# Minibinder design against CheW

The target is the chemotaxis protein CheW from Clostridiaceae.

Target sequence: MQVVVFTLGSEKFALETRIVHGIEKMMTITRVPTAPYYIKGLANLRGSIISVINLKSYLNMDNINEEDNIIIIELGEEKVGIMVDNVHEVVDISHDMIERVNDASSYIKGVINFQDSVVTLLEGEMLLEQ

Starting binder sequence: SVEEVIKKFVKVLKDNGISDKMIEVAIKIIKKYAPELSDKQMEQFAQFIEILLIKFGITNEDDLIEVGDEFFEVLKEEEEEENQ

Folding the sequences together gives this model.
């Protein structure tokens, strides 16, 4: 399977490209009053209005770096933007490279150990299941 | 036309249980900016307001007005960038 690797602060994460529609530079986001704290707001993606989440906020991480990219994911008929610090690369992995984490949240599929780094693979479809 | 956009917009909001009061506020916001928006921008603006009301359940009139004003400025900034 193929994954896109990105960063939140000093930590590396990945999403399956199967649900990734595209990768954008940061765009203007209009805040939404009373939205959940991890909703940055709404953005105009080439004529379509999409919700944008701050993934660091969703994961309760400190915001020490600027978010430079938005990963567009498709969930059924809806597109959602995921703010991340930087997008690095697309990598092919085998399913046996994924190590399950005991008692992990439903949006964590597992961990991938590369030679020089550890990457947390997210279950992107479960990010919005709350 | 502006009238046709508003007619469809109102039907969508009513079908989703949005109060007549909030629909009235939404119409005022759309009509306020309609003279300065293209047909494409009008559809984007209507979609934006629909999402606020239906998906995020905004019931405060002042919040809807403020966010509508902000999104209008976003549409105008994008227009300026395209015309560079």
């Amino acid at each position: 399977m193929q994954v896109v690797v990105f960063t939140l602060g000093s930590e590396k994460f990945a999403l399956e490209t199967r649900i990734v529609h595209g990768i954008e530079k940061m765009m203007t986001i209009t805040r939404v009053p009373t939205a959940p704290y991890y909703i940055k707001g709404l953005a105009n993606l080439r004529g379509s209005i999409i919700s944008v989440i701050n993934l660091k906020s969703y994961l309760n991480m400190d915001n020490i770096n600027e978010e430079d990219n938005i990963i567009i994911i498709e969930l059924g008929e809806e597109k959602v933007g995921i703010m991340v610090d930087n997008v690095h690369e697309v990598v092919d992995i085998s399913h046996d490279m994924i190590e399950r984490v005991n008692d992990a949240s439903s949006y964590i599929k597992g961990v991938i150990n590369f030679q020089d780094s550890v990457v947390t693979l997210l279950e992107g479809e479960m990010l919005l299941e709350q | 036309s502006v009238e046709e956009v508003i007619k469809k917009f109102v039907k969508v909001l009513k079908d989703n249980g949005i109060s007549d009061k909030m629909i009235e506020v939404a119409i005022k916001i759309i009509k306020k900016y309609a003279p300065e928006l293209s047909d494409k921008q009008m559809e984007q603006f209507a979609q934006f307001i629909e999402i606020l009301l239906i998906k995020f359940g905004i019931t405060n009139e002042d919040d809807l007005i403020e966010v509508g004003d902000e999104f209008f400025e976003v549409l105008k900034e994008e227009e300026e960038e395209e015309n560079q």

None of these binders has been made or tested; all structures and binding effects are computed.

Round 1. The binder mutations are Q47R+L52V+E66W. In helix 3, Q47 hydrogen-bonds to the backbone of target I49 and L52 touches target V32 and L42; E66, in helix 4, has no steady partner. One would expect this variant to bind more tightly than the starting binder, and it becomes the parent sequence. R47 touches target I49 without the hydrogen bond, V52 retains only target V32, and W66 meets target P33. Tryptophan against proline could add useful nonpolar contact, but no mutation is isolated.

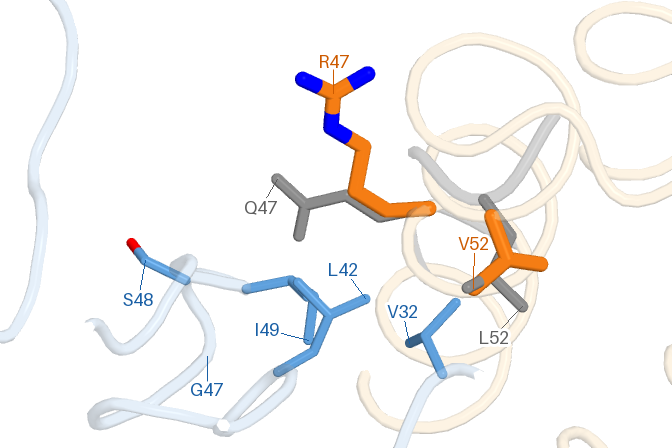
Q47R and L52V near target V32, L42 and I49, with old side chains gray, new ones orange and target residues blue. Only one of the repeated predictions is pictured each time, with dashes for its possible hydrogen bonds; the text follows the consensus of the predictions, so the two can differ.

Round 2. F56M+I58M+D63N changes F56 in helix 3, which lies against target V32, A35, P36, I39 and L42, along with loop residue I58 and helix 4 residue D63, which touch target T34 and P33 respectively. The predicted effect is to weaken binding greatly. M56 loses target P36 and a backbone hydrogen bond to target T34, while M58 moves to target P33. Flexible methionine may fill the ring's space poorly.

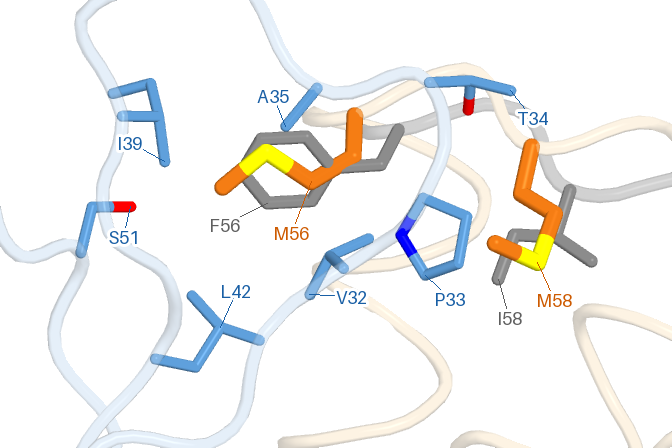
F56M and I58M near target V32, P33, T34 and L42.

Round 3. F48E+F56Y alters two helix 3 rings: F48, resting on target T30 and L42, and F56, on the patch around target V32. In the model, the pair strongly disfavors binding. E48 touches target I49 instead, and Y56 loses target L42 but hydrogen-bonds to target S51. Burying a carboxylate may be costly, though this round alone cannot separate the mutations.

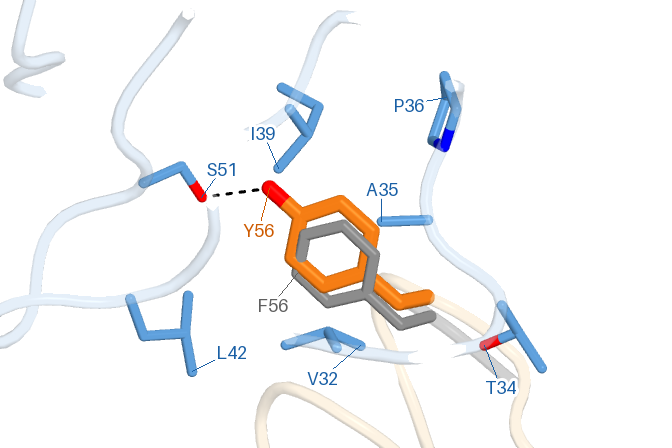
F56Y near target V32, T34, L42 and S51.

Round 4. F48T+I51S+I58R replaces F48 and I51, which share target L42, and I58, which touches target T34. These mutations are predicted to make the binder far less potent than the parent sequence. No reliable bound arrangement emerges, plausibly because small polar side chains cannot cover the target's hydrophobic strand residues.

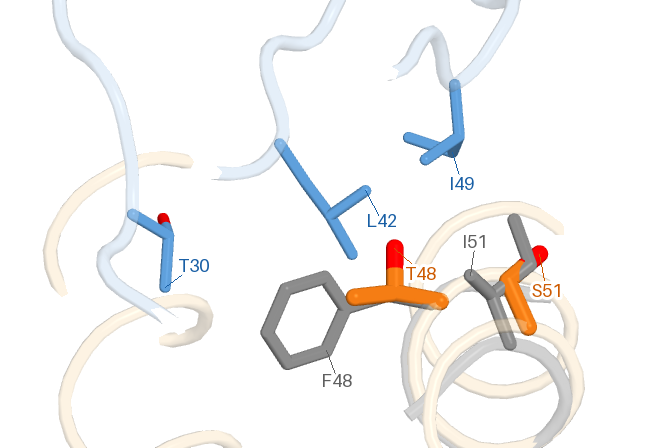
F48T and I51S near target T30, L42 and I49.

Round 5. F56L changes only the ring spanning target V32, A35, P36, I39 and L42. By prediction, it impairs binding severely. L56 reaches just target V32 and L42, and the backbone hydrogen bond to target T34 disappears. Hydrophobicity alone seems insufficient without the ring's reach.

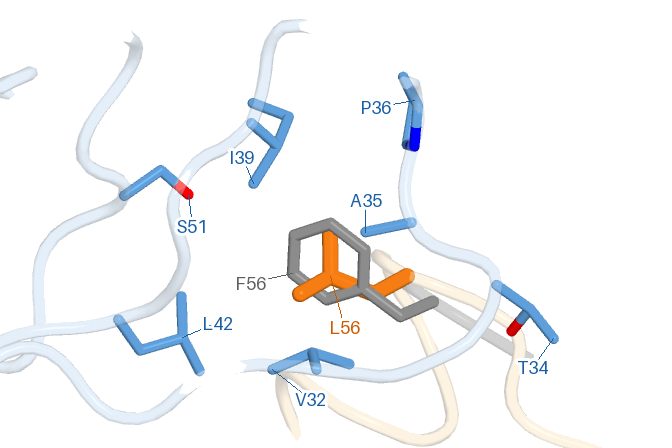
F56L near target V32, P36, I39 and L42.

Round 6. E70D+E77Q+E78A falls in helix 4, where E70 and E77 graze target T30 and T28, and binder E78 hydrogen-bonds to target N44. Calculations indicate that the set strongly disfavors complex formation. D70 settles against target T30, Q77 remains marginal, and A78 has no lasting contact. The lost hydrogen bond is one possible cause.

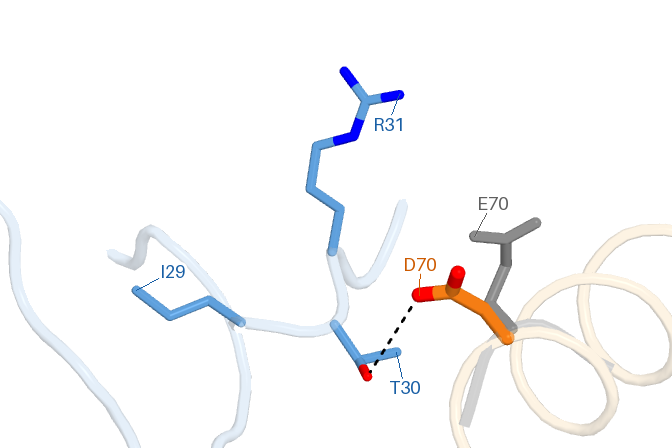
E70D near target I29, T30 and R31.

Round 7. V67E puts a charge in helix 4 where valine touches target P33. One would expect much weaker binding than with the parent sequence. E67 hydrogen-bonds to target T34, but binder V67's proline contact is gone, binder D63 also leaves target P33, and binder V52 leaves target V32. The new bond apparently cannot repay the lost packing.

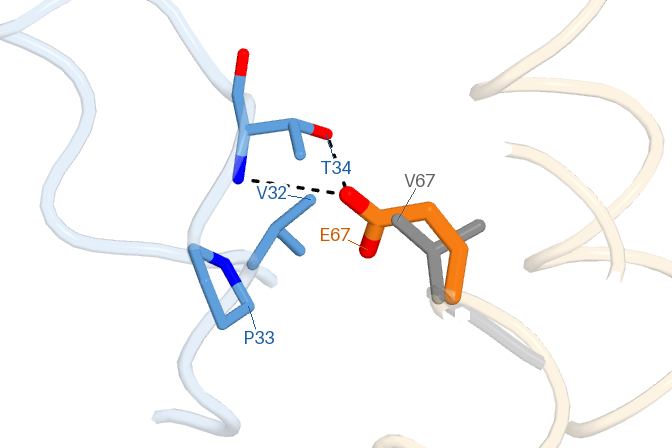
V67E near target V32, P33 and T34, with the old binder superimposed on the new pose.

Round 8. F56W+V67I enlarges the residues facing the target's V32 patch and P33. The computed effect is a large weakening of binding. The model cannot place the binder with confidence. Crowding is a reasonable guess, but either mutation could be responsible.

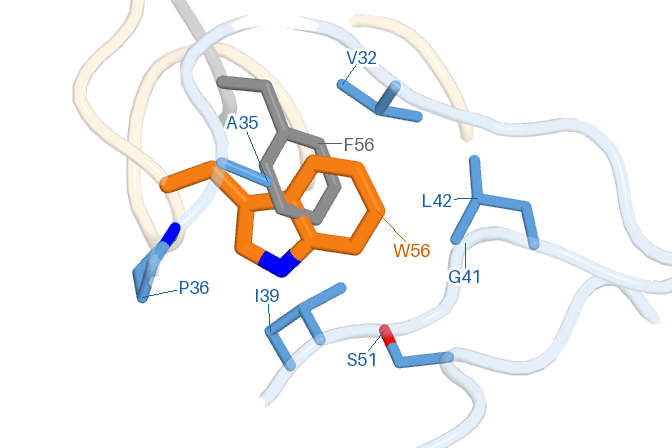
F56W near target V32, P36, I39 and L42.

Round 9. F48Y+K55R+D63P changes the ring on target T30 and L42, the lysine salt-bridged to target E78, and the aspartate on target P33. Together they heavily disfavor predicted binding. No dependable pose is available to explain this, although proline could disturb helix 4 and the added hydroxyl may lack room.

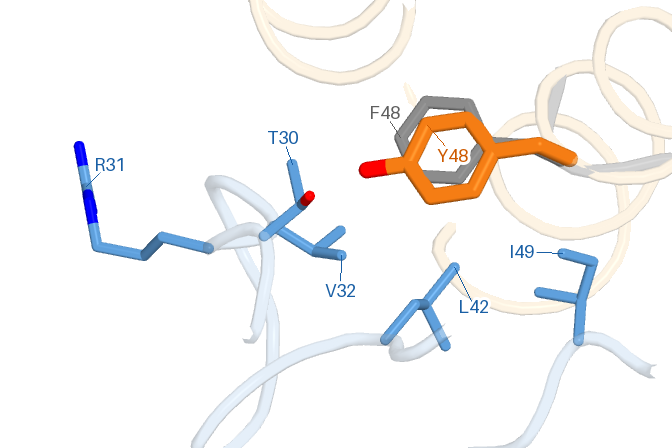
F48Y near target T30, V32, L42 and I49.

Round 10. Q44R+F48A+E77Y replaces Q44 in helix 3, which hydrogen-bonds to target N44 and touches target G47, plus F48 on target T30 and L42 and E77 near target T28. The modelled binder is far less potent than the parent sequence. R44 touches target G47 and I49 without the hydrogen bond, A48 only brushes the target, and Y77 finds no stable partner. Removing the ring probably leaves a hydrophobic gap.

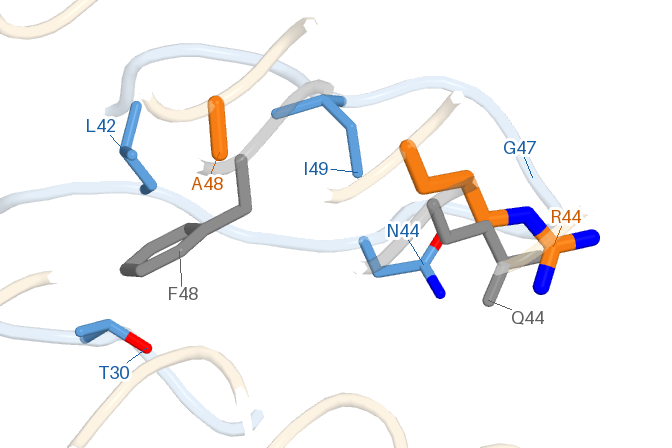
Q44R and F48A near target L42, N44, G47 and I49.

Round 11. Q44H+R47I+D63E changes residues touching target N44 and G47, I49, and P33, respectively. The prediction is that this impairs binding. The new side chains keep similar packing, but H44 makes no hydrogen bond to target N44, which may contribute.

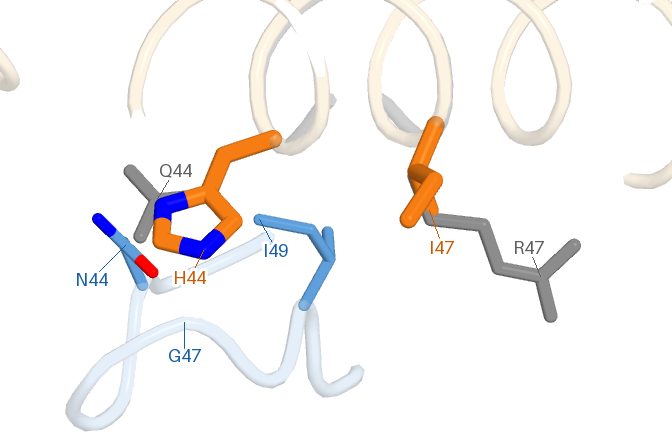
Q44H and R47I near target N44, G47 and I49.

Round 12. Q44D shortens and charges the residue beside target N44 and G47. Calculations indicate that it greatly disfavors complex formation. D44 still hydrogen-bonds to target N44 but leaves target G47, and binder R47 comes off target I49. That hydrogen bond seems insufficient without the neighboring packing.

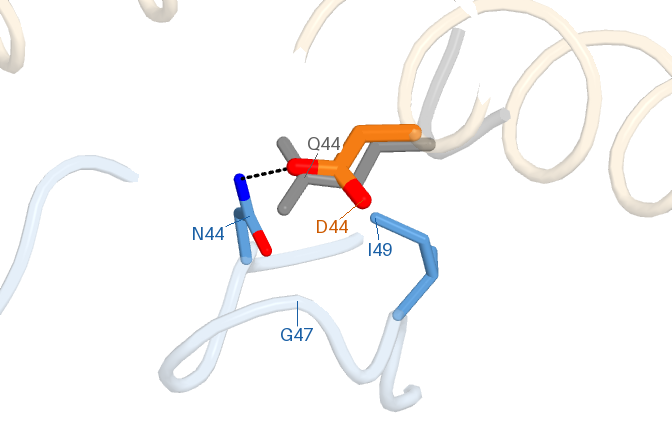
Q44D near target N44, G47 and I49.

Round 13. E77M replaces a glutamate that only skims target T28. One would expect binding about as tight as before, and the parent sequence is retained. M77 is equally peripheral, so its chemistry probably matters little.

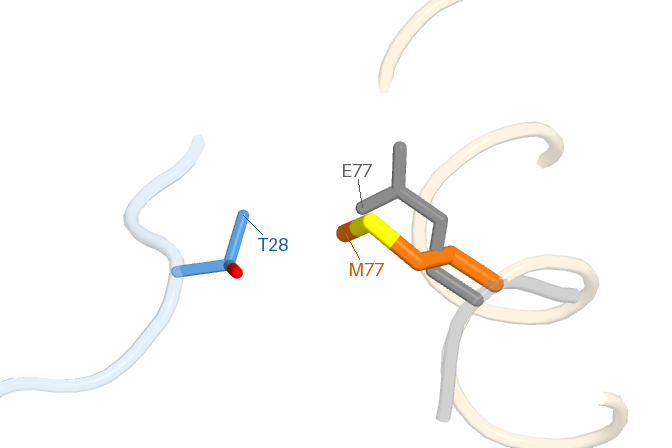
E77M near target T28.

Round 14. R47Q+F71I changes R47, on target I49, and the helix 4 ring on target N44 and I49. The predicted effect is much weaker binding. No trustworthy pose is found. Since the starting binder docks with Q47, loss of the F71 ring is the likelier cause.

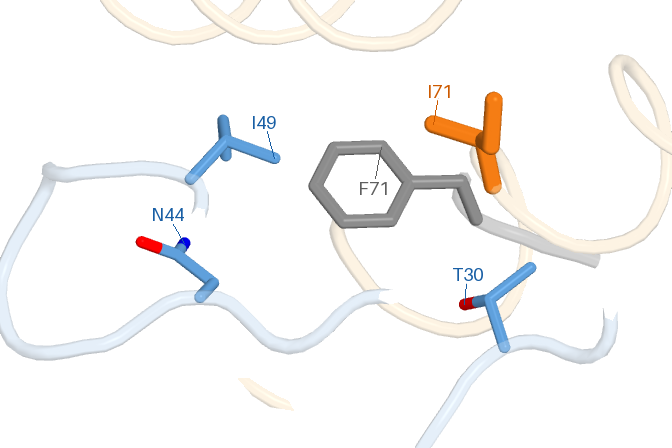
F71I near target T30, N44 and I49.

Round 15. F56Y, on its own, adds a hydroxyl to the ring on the target's V32 patch. It favors binding in the model and enters the parent sequence. Y56 keeps most of the packing and the backbone bond to target T34, loses target L42, and hydrogen-bonds to target S51. Tyrosine seems to supply both ring shape and a polar partner, which points to F48E as the liability in round 3.

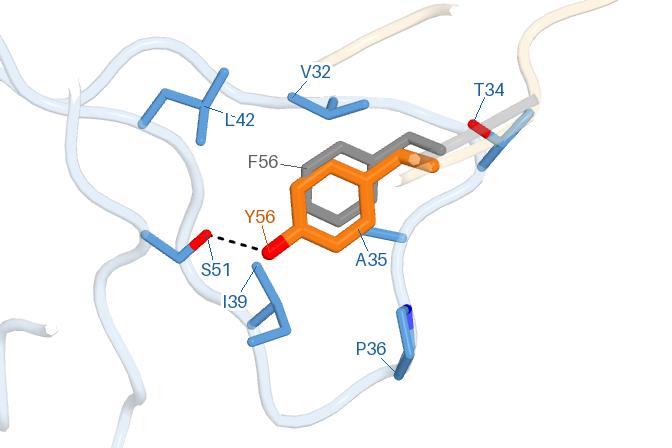
F56Y near target V32, P36, I39 and S51.

Round 16. Q44T+R47Q changes residues now touching target G47 and I49, respectively. The pair is predicted to make the binder more potent than the parent sequence, and both mutations are carried forward. T44 hydrogen-bonds to the backbone of target G47, and Q47 to that of target G47 and I49. Both touch target I49, and binder Y56 regains target L42. Neutral polar side chains appear to suit this exposed backbone, though their shares are unresolved.

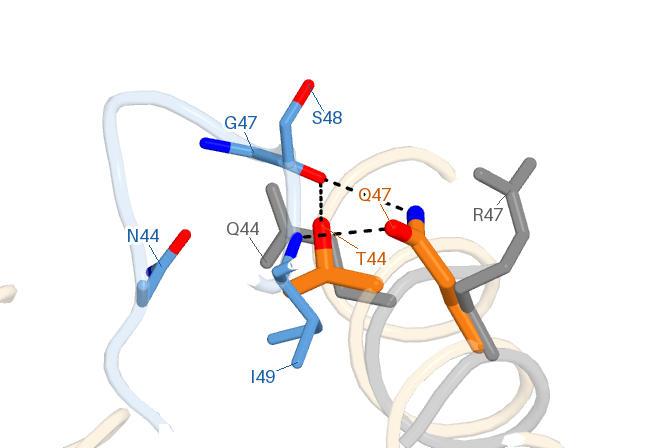
Q44T and R47Q near target G47, S48 and I49.

Round 17. Y56N+I58M+F71Y replaces the tyrosine bonded to target S51, the isoleucine on target V32 and T34, and the ring on target N44 and I49. By prediction, this impairs binding badly. N56 touches only target V32, M58 shifts to target P33, Y71 shifts to target T30, and the hydrogen bonds to target G47 vanish. Losing the ring at 56 probably contributes, as in round 5.

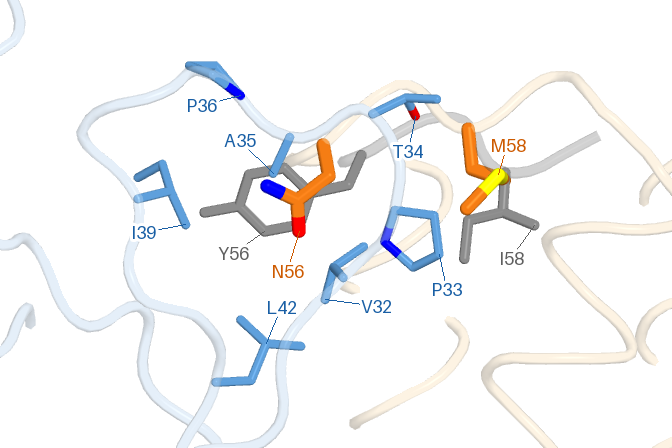
Y56N and I58M near target V32, P33, I39 and L42.

The best design comes from round 16 and carries Q44T+L52V+F56Y+E66W, with Q47 restored. It has a confidently modelled interface and is predicted to bind far better than the starting binder.

Final binder sequence: SVEEVIKKFVKVLKDNGISDKMIEVAIKIIKKYAPELSDKQMETFAQFIEIVLIKYGITNEDDLIWVGDEFFEVLKEEEEEENQ

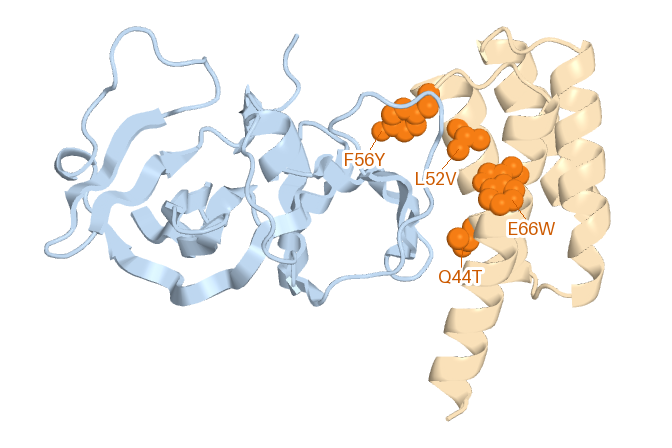
The final complex, with the target pale blue, the binder pale orange and side chains that differ from the start as orange spheres.

The predictions favor a hydrophobic center: binder F48, I51 and F71 over target L42 and I49, binder V52 and I58 on target V32, and binder V67 on target P33. At binder position 56 they favor an aromatic ring, preferably tyrosine reaching target S51. Around this center they favor neutral hydrogen bonders, T44 and Q47, along the target's G47 to I49 backbone. The best design also keeps binder K55 paired with target E78 and binder E78 with target N44, though neither is tested alone. Binder position 77 tolerates methionine. The predictions argue against acidic residues at binder positions 44, 48 and 67 and against leucine at 56; every combination that removes the ring at 48, 56 or 71, or puts tryptophan at 56, also fares poorly.